A glutamate sits in an otherwise largely greasy patch on FabZ, the 3-hydroxyacyl-ACP dehydratase of bacterial fatty acid synthesis. Its helix runs beside a strand whose backbone is open to pairing, and together they form the site for a 67-residue minibinder. The structures and binding changes here all come from computation, not experiment.

The target sequence: MSDALLNREGIEALIPHREPFIFVDRIVELEYGQRAVGIMDDVGAHHEHVLSGHFPGFPVLPGAIIVEAVAEVGGVAALGMPENSGKIAMLTGLDKWRFRHPARPGDELRLEAEVIRYRRGFGRAAGRASIDGKLCASGEISFAIVDRPEGL

The starting binder: RTAYEKFKEKVEKEGFKAYLKDGYLYLEGKGFRMSFEIEDDDEENLDELFLRQAFFYFKFFYKLYVN

The two are predicted to dock like this:
């Protein structure tokens, strides 16, 4: 916890996501425009209402939330560049996703995003999520950096 | 009819596109595409649970970022 480069407040300064739809607790590695690593400290600590229904008696973090968490980390990496200040990242595609090891309450989920390509406001990043070195999800994220909508 | 063929019909009835290509399942709507790695290459062996989850994930993101 105390070794974070960005805490939740710092993340919220870069991306528009807020409770209940912000899943990254802290950023622990960050290279502006190139890569970031984030942490979800306790799978289930912030999502009890989702996990009680997915699945009753056997809570598992839905893969879609893992993908969104990785995308939030990618947004931090991409929006940390000075030329992207005040902008947002919009997903335009999610490619080659695979899901392996389940993420369960109490797990610490490591979320990695590495920008593969960025040109003229469009980019692609490689994303992955893991628990203790075991792959939970991996795939690619396509995104567009656009002006922040008014009122956001 | 295979689970995939029933699935594809359902996806298309909801106004989206589903297809298999190079070991991936693709789901597409206006302005957004999502693809999923297939562990089995044979469409007749695609698991109904996998297909249902894939469509749920695709719709989840489609609603967030397109609509």
């Amino acid at each position: 916890m105390s070794d974070a480069l960005l805490n939740r407040e710092g993340i919220e300064a870069l991306i528009p996501h807020r409770e209940p739809f912000i899943f990254v607790d802290r950023i622990v590695e960050l290279e502006y425009g190139q890569r970031a690593v984030g942490i979800m400290d306790d799978v289930g600590a912030h999502h009890e209402h989702v996990l009680s229904g997915h699945f009753p008696g056997f809570p598992v973090l839905p893969g879609a939330i893992i993908v969104e968490a990785v995308a939030e980390v990618g947004g931090v990496a991409a929006l940390g560049m000075p030329e992207n200040s005040g902008k947002i990242a919009m997903l335009t595609g999610l490619d080659k996703w695979r899901f392996r090891h389940p993420a369960r309450p109490g797990d610490e989920l490591r979320l990695e995003a590495e920008v593969i390509r960025y040109r003229r406001g469009f980019g692609r990043a490689a994303g992955r999520a893991s628990i203790d070195g075991k792959l939970c999800a991996s795939g690619e994220i396509s995104f567009a950096i656009v002006d922040r909508p008014e009122g956001l | 009819r295979t689970a995939y063929e029933k699935f594809k019909e359902k996806v298309e009835k909801e106004g989206f596109k589903a297809y298999l290509k190079d070991g991936y399942l693709y789901l597409e709507g206006k302005g957004f595409r999502m693809s999923f790695e297939i562990e089995d290459d044979d469409e007749e062996n695609l698991d109904e649970l996998f297909l249902r989850q894939a469509f749920f994930y695709f719709k989840f993101f489609y609603k967030l970022y397109v609509n």

The binder lays its third strand, including R33, S35 and E37, along target residues L94 to W97. Its second helix covers the patch around that glutamate, target E68. Every mutation is in the binder, and each variant is compared with the parent, the best design so far.

Problem: Y57 contacts target G63, A64 and F99 and hydrogen-bonds to the G63 backbone, while F61 touches target A64, V67, L91 and L94. What does Y57I/F61L do?

Solution: Predicted affinity is higher, and this variant becomes the parent. I57 keeps the same neighbours without the hydrogen bond, L61 touches target A64 and V67, and binder M34 and L64 now reach target W97 and E68, respectively. Some other contacts disappear, but smaller aliphatic side chains may let the helix settle more comfortably.

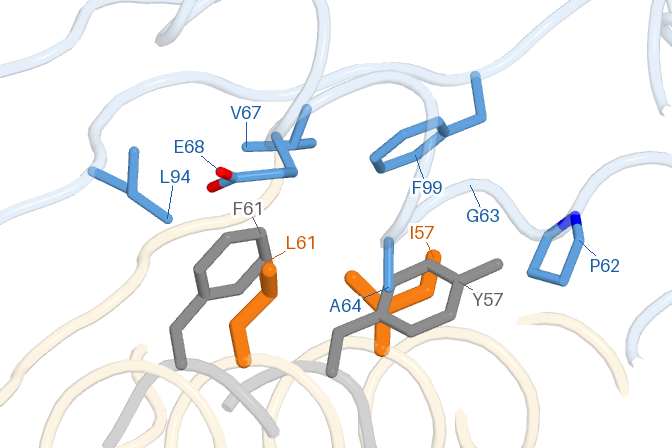
Y57I/F61L near target G63, A64, V67 and F99, with old side chains gray, new ones orange and target residues blue. Here and below, any dashes link polar atoms that lie close in one sampled model; the text counts only contacts that most of the models share.

Problem: I57 rests against target G63, A64 and F99, and L61 against A64 and V67. How does I57D/L61F fare?

Solution: It is predicted to bind worse, and no reliable complex emerges. Burying aspartate among nonpolar groups is probably costly, though the returning phenylalanine may contribute.

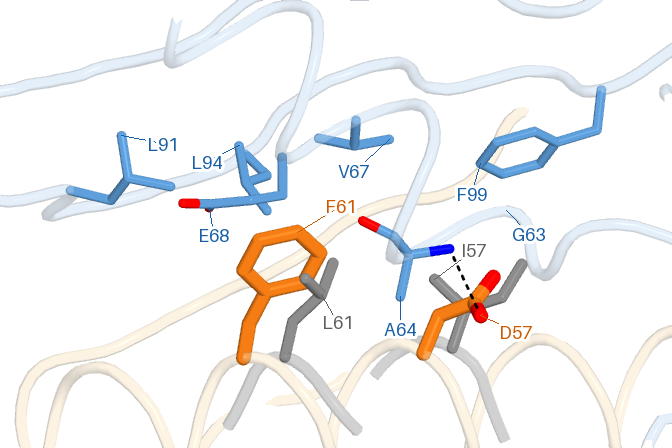
I57D/L61F beside target G63, A64, V67 and F99.

Problem: Binder loop residues K30 and E44 and helix residue V66 have no lasting contact with FabZ. What happens with K30P/E44D/V66Y?

Solution: Predicted affinity is lower. Y66 touches target L91 and hydrogen-bonds to its backbone, and binder R33 gains a salt bridge to target D95, so the contacts do not explain the decline.

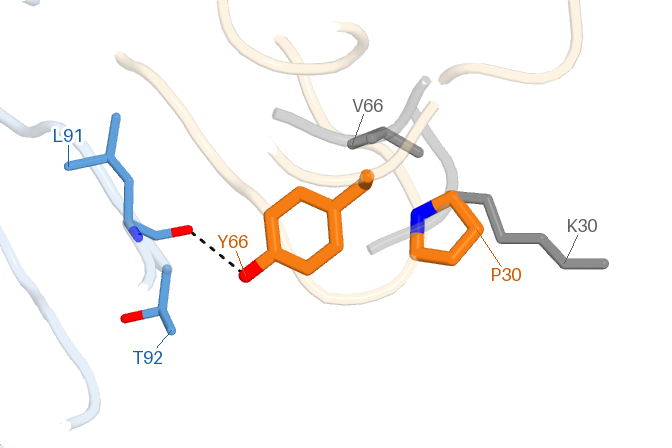
K30P and V66Y with target L91 and T92.

Problem: S35 pairs its backbone with target L94, K96 and W97, and F36 leans on target F99. What about S35D/F36H?

Solution: This variant is predicted to bind far worse, and its placement is uncertain. Aspartate cannot donate the extra hydrogen bond that serine makes to the target K96 backbone, and histidine may be too polar beside F99.

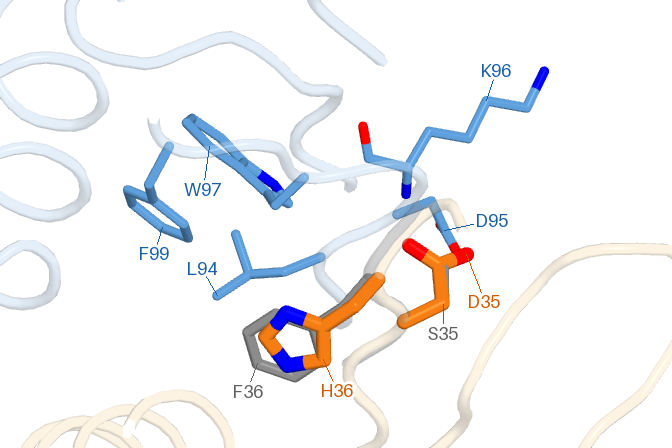
S35D/F36H laid onto the parent's pose, near target L94, K96, W97 and F99.

Problem: F32 touches target L94, F36 touches target F99, and F56 grazes target H54. How does F32Y/F36L/F56L compare?

Solution: Predicted affinity is lower. Y32 spreads over target T92, G93 and L94, and L36 still meets F99, but L56 loses contact and binder M34 leaves target W97. Those losses may outweigh the gains, which include a hydrogen bond from binder Y65 to target H17.

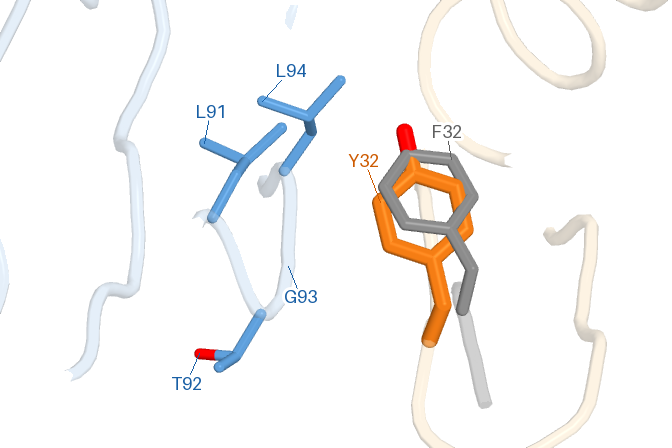
F32Y beside target L91, T92, G93 and L94.

Problem: R33 pairs with the target L94 backbone, E37 forms salt bridges with target R98 and R100, and I57 covers target G63, A64 and F99. What does R33K/E37W/I57V bring?

Solution: Much lower predicted affinity, with no dependable binding geometry. Losing the negative charge beside two arginines is a plausible cause, though the other mutations may share the blame.

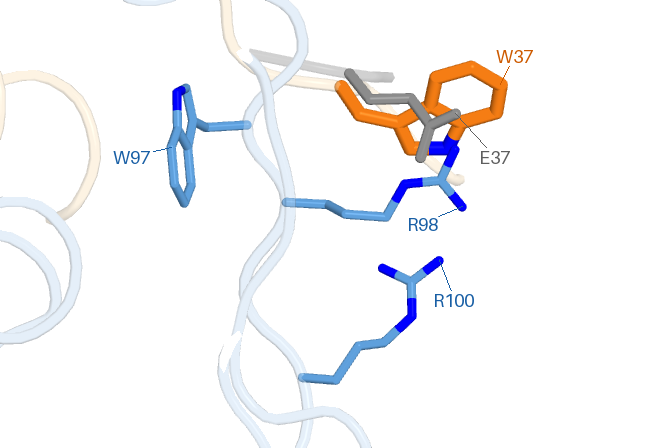
E37W near target W97, R98 and R100.

Problem: Y24, on the second strand, lies against target K96, while Y65 touches target L91 and hydrogen-bonds to E68. What follows from Y24W/Y65T?

Solution: The variant is predicted to bind far worse and cannot be placed reliably. Threonine probably lacks tyrosine's reach, and tryptophan may fit awkwardly beside the lysine.

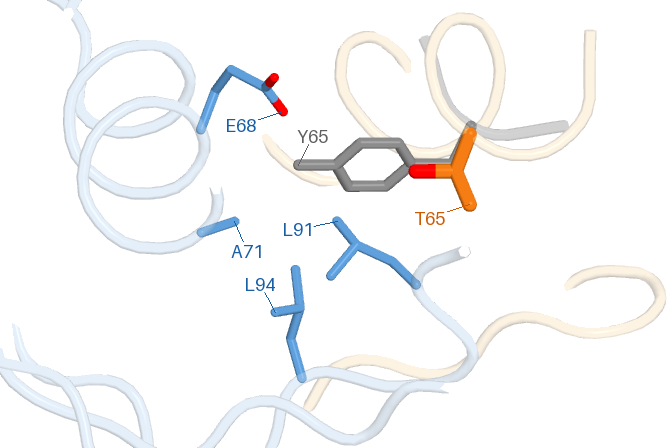
Y65T with target E68, A71, L91 and L94.

Problem: R33 pairs with target L94, M34 touches target L94 and W97, and F56 brushes target H54. How does R33K/M34Q/F56Y fare?

Solution: Predicted affinity is far lower, and the complex is poorly defined. Lysine can make the same backbone bonds as arginine, so polar glutamine in a greasy spot is a likelier suspect, though it is not tested alone.

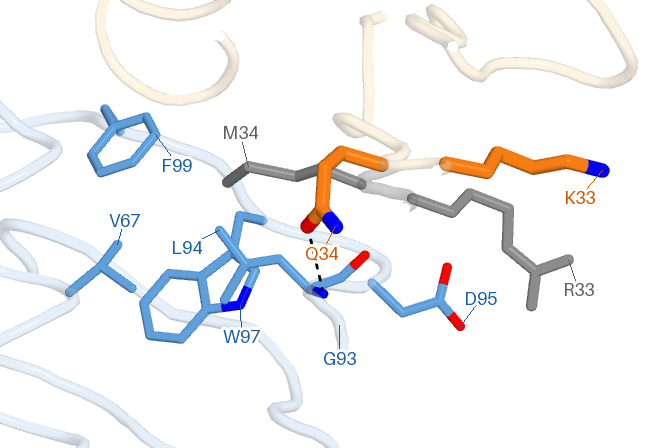
R33K and M34Q near target L94, D95 and W97.

Problem: S35 hydrogen-bonds to the target strand, and L61 sits against target A64 and V67. What happens with S35F/L61M?

Solution: It is predicted to bind much worse, with no trustworthy arrangement to inspect. Phenylalanine removes serine's hydroxyl and may crowd the paired strands; methionine's part is unclear.

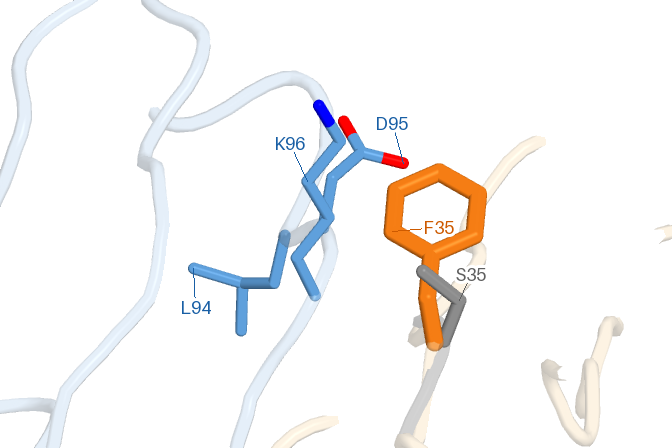
S35F laid onto the parent's pose, beside target L94, D95 and K96.

Problem: E37 pairs its charge with target R98 and R100, and F56 skims target H54. What does E37L/F56W do?

Solution: Predicted affinity is lower, and the binder's position is uncertain. Leucine cannot form salt bridges, which likely matters, and tryptophan's bulk may add to the cost.

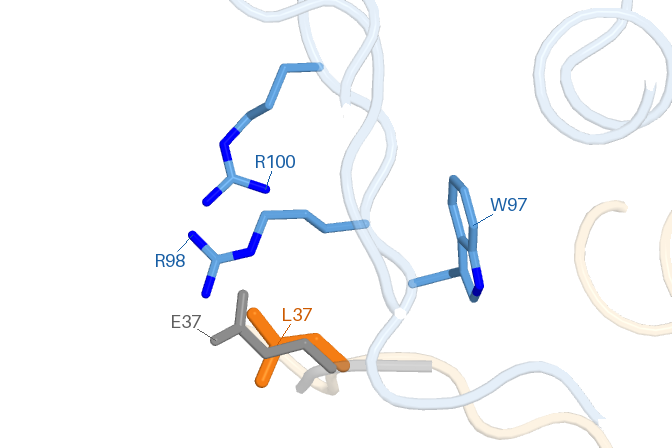
E37L beside target W97, R98 and R100.

Problem: R33 pairs with target L94, E37 engages target R98 and R100, and Y65 hydrogen-bonds to target E68. What about R33F/E37S/Y65N?

Solution: This combination is predicted to bind worse. F33 adds a backbone bond to target T92, but S37 trades the salt bridges for a hydrogen bond to target R98, and N65 keeps target L91 while losing E68. The extra strand pairing apparently cannot compensate.

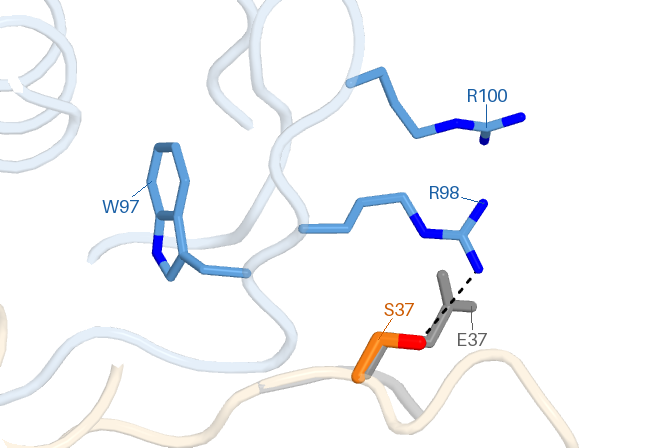
E37S with target W97, R98 and R100.

Problem: K30 and V66 make no persistent target contact, while F36 rests on target F99. How does K30P/F36L/V66Y compare?

Solution: It is predicted to bind better, and all three mutations carry forward. Y66 touches target M90 and L91 and bonds to the L91 backbone, L36 only grazes target W97 and F99, and binder R33 gains backbone pairing with target T92. K30P/V66Y lost ground when combined with E44D, so the difference lies in adding F36L, keeping E44, or both. F36L also appears in an earlier losing variant, suggesting that context matters.

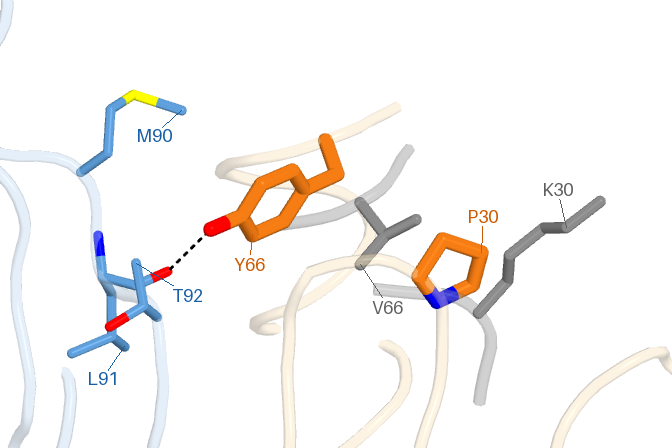
K30P and V66Y with target M90, L91 and T92.

Problem: In the new parent, M34 touches target L94, and L61 nestles among target V67, E68, L91 and L94. What does M34Q/L61A do?

Solution: Predicted affinity is far lower, and no convincing complex forms. Both mutations remove nonpolar surface around target L94, probably hollowing out the centre of the interface.

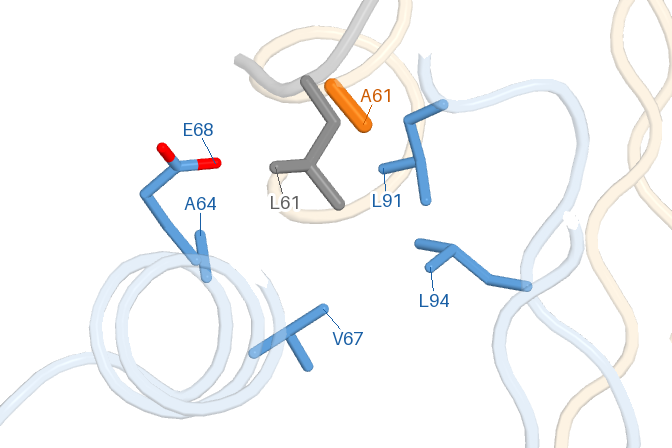
L61A among target A64, V67, E68, L91 and L94.

Problem: Y24 leans on target K96, and L61 contacts target V67, E68, L91 and L94. How does Y24D/L61V fare?

Solution: The pair is predicted to bind worse. D24 hardly reaches target K96 despite its opposite charge, and V61 retains only target L94. Lost packing seems to outweigh a new salt bridge from binder E39 to target R100.

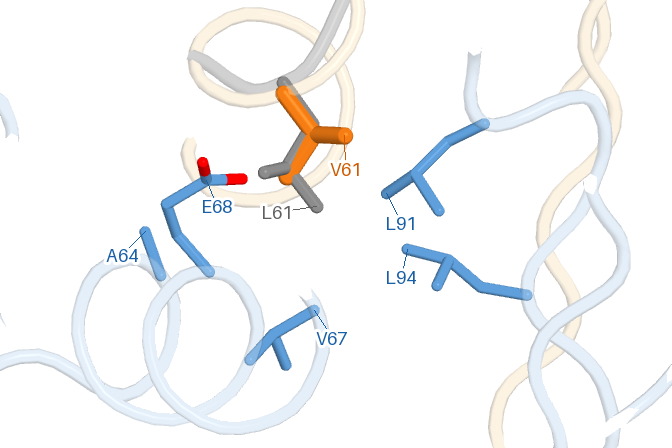
L61V among target A64, V67, E68, L91 and L94.

Problem: F32 lies across target L91 through L94, and F56 now touches target A64. What happens with F32L/F56N?

Solution: Predicted affinity is essentially unchanged, so the parent stays. L32 keeps target L91 and T92, while N56 makes no lasting contact. Neither ring appears essential in this parent.

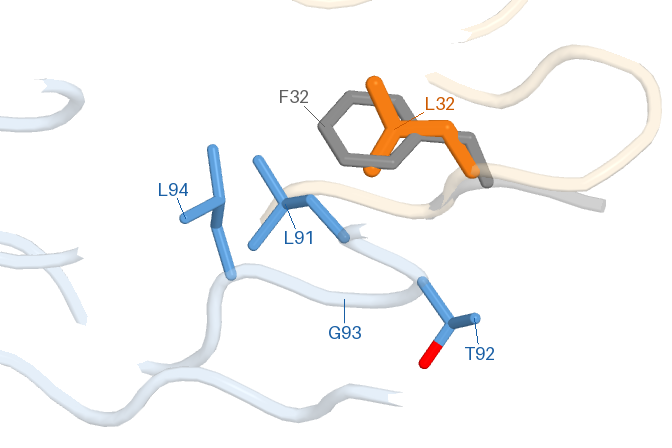
F32L beside target L91, T92, G93 and L94.

Problem: L36 brushes target W97 and F99, Q53 grazes target F55, and I57 covers target G63, A64 and F99. What about L36F/Q53I/I57M?

Solution: The variant is predicted to bind far worse, with no well-defined placement. A larger residue at 36 and a longer one at 57 may compete for room near target F99, though Q53I could also contribute.

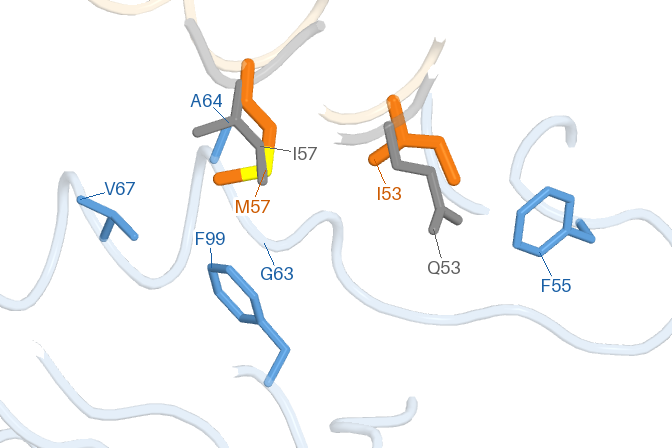
Q53I and I57M near target F55, G63, A64 and F99.

Problem: S35 hydrogen-bonds to the target strand, and L64 touches target F21 and E68. What follows from S35Q/L64N?

Solution: Predicted affinity is much lower. Yet Q35 preserves the strand bonds, and N64 still touches target F21 while hydrogen-bonding to E68. Burying a polar amide may be costly, as may binder R33 approaching the like-charged target R124, but the contacts hardly explain so large a drop.

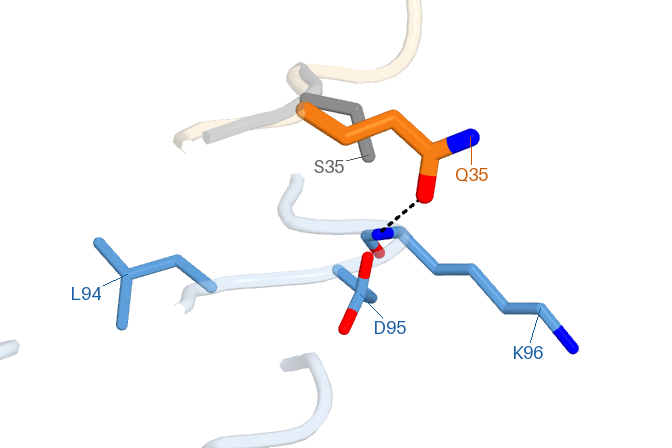
S35Q beside target L94, D95 and K96.

Problem: E37 engages target R98 and R100, I57 sits over target G63, A64 and F99, and F60 touches target F21 and A64. How does E37N/I57F/F60L compare?

Solution: It is predicted to bind far worse, and its geometry is unreliable. Lost charge, crowding at 57 and thinner coverage of target F21 are all plausible causes.

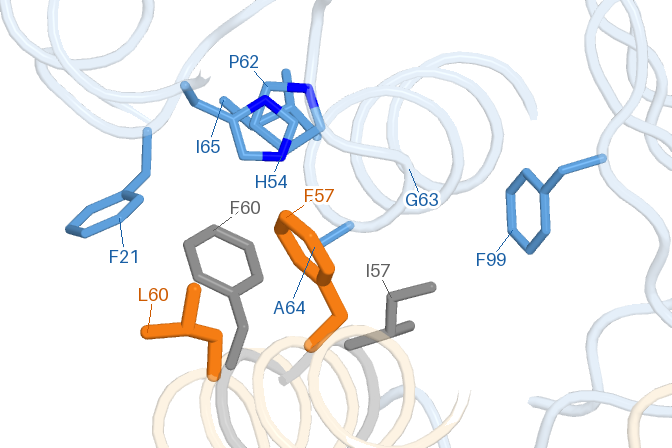
I57F and F60L laid onto the parent's pose, near target F21, G63, A64 and F99.

Problem: Binder loop residue I38 has no stable target contact, and Q53 just reaches target F55. What does I38A/Q53E do?

Solution: Predicted affinity is higher, and both mutations are kept. E53 hydrogen-bonds to target H54, A38 stays out of contact, and binder Y66 loses its packing against target L91. A carboxylate is a good partner for histidine, which may explain the gain, although Q53E is not tested alone.

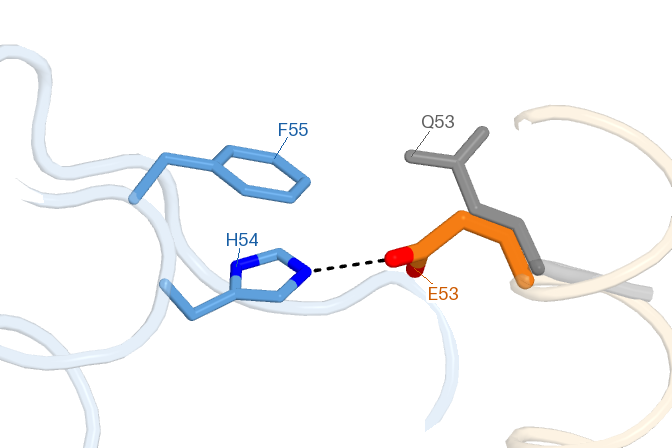
Q53E with target H54 and F55.

That variant is the best overall. It carries K30P/F36L/I38A/Q53E/Y57I/F61L/V66Y, has a confidently modelled interface, and is predicted to bind far better than the starting design.

The final binder: RTAYEKFKEKVEKEGFKAYLKDGYLYLEGPGFRMSLEAEDDDEENLDELFLREAFFIFKFLYKLYYN

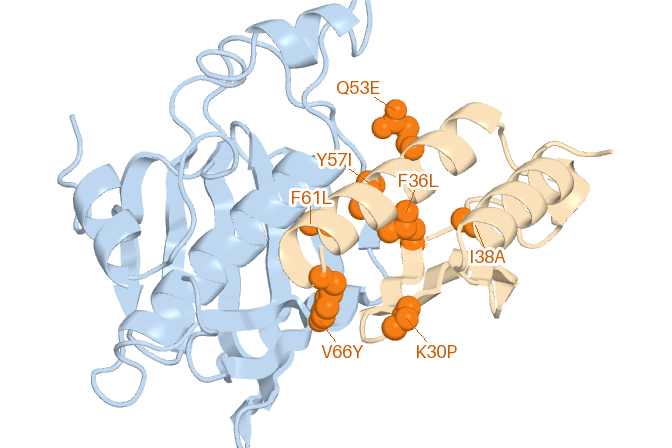
The final complex, with the target pale blue, the binder pale orange and side chains that differ from the start as orange spheres.

The predictions favor a binder that pairs a strand with target T92 to W97 and covers the neighbouring patch with a helix. On the strand, binder positions 33, 35 and 37 supply the backbone bonds. The preferred side chains are a nonpolar methionine at 34 against target L94, a small serine at 35, and a glutamate at 37 facing target R98 and R100.

On the helix, the predictions favor medium-sized aliphatic residues at the centre: I57 over target G63, A64 and F99, and L61 beside target V67 and L94. Around them, nonpolar binder F60 and L64 cover target F21, a tyrosine at 65 reaches target H17 and E68, another at 66 bonds to the target L91 backbone, and a glutamate at 53 meets target H54. Binder positions 32 and 56 look more forgiving.

Since the mutations always come in groups, the warnings are inferences too. The predictions argue against charge or extra bulk at 57, shrinking 61 below leucine, polar amides at 34 or 64, enlarging 35, shortening 65, and removing the negative charge at 37.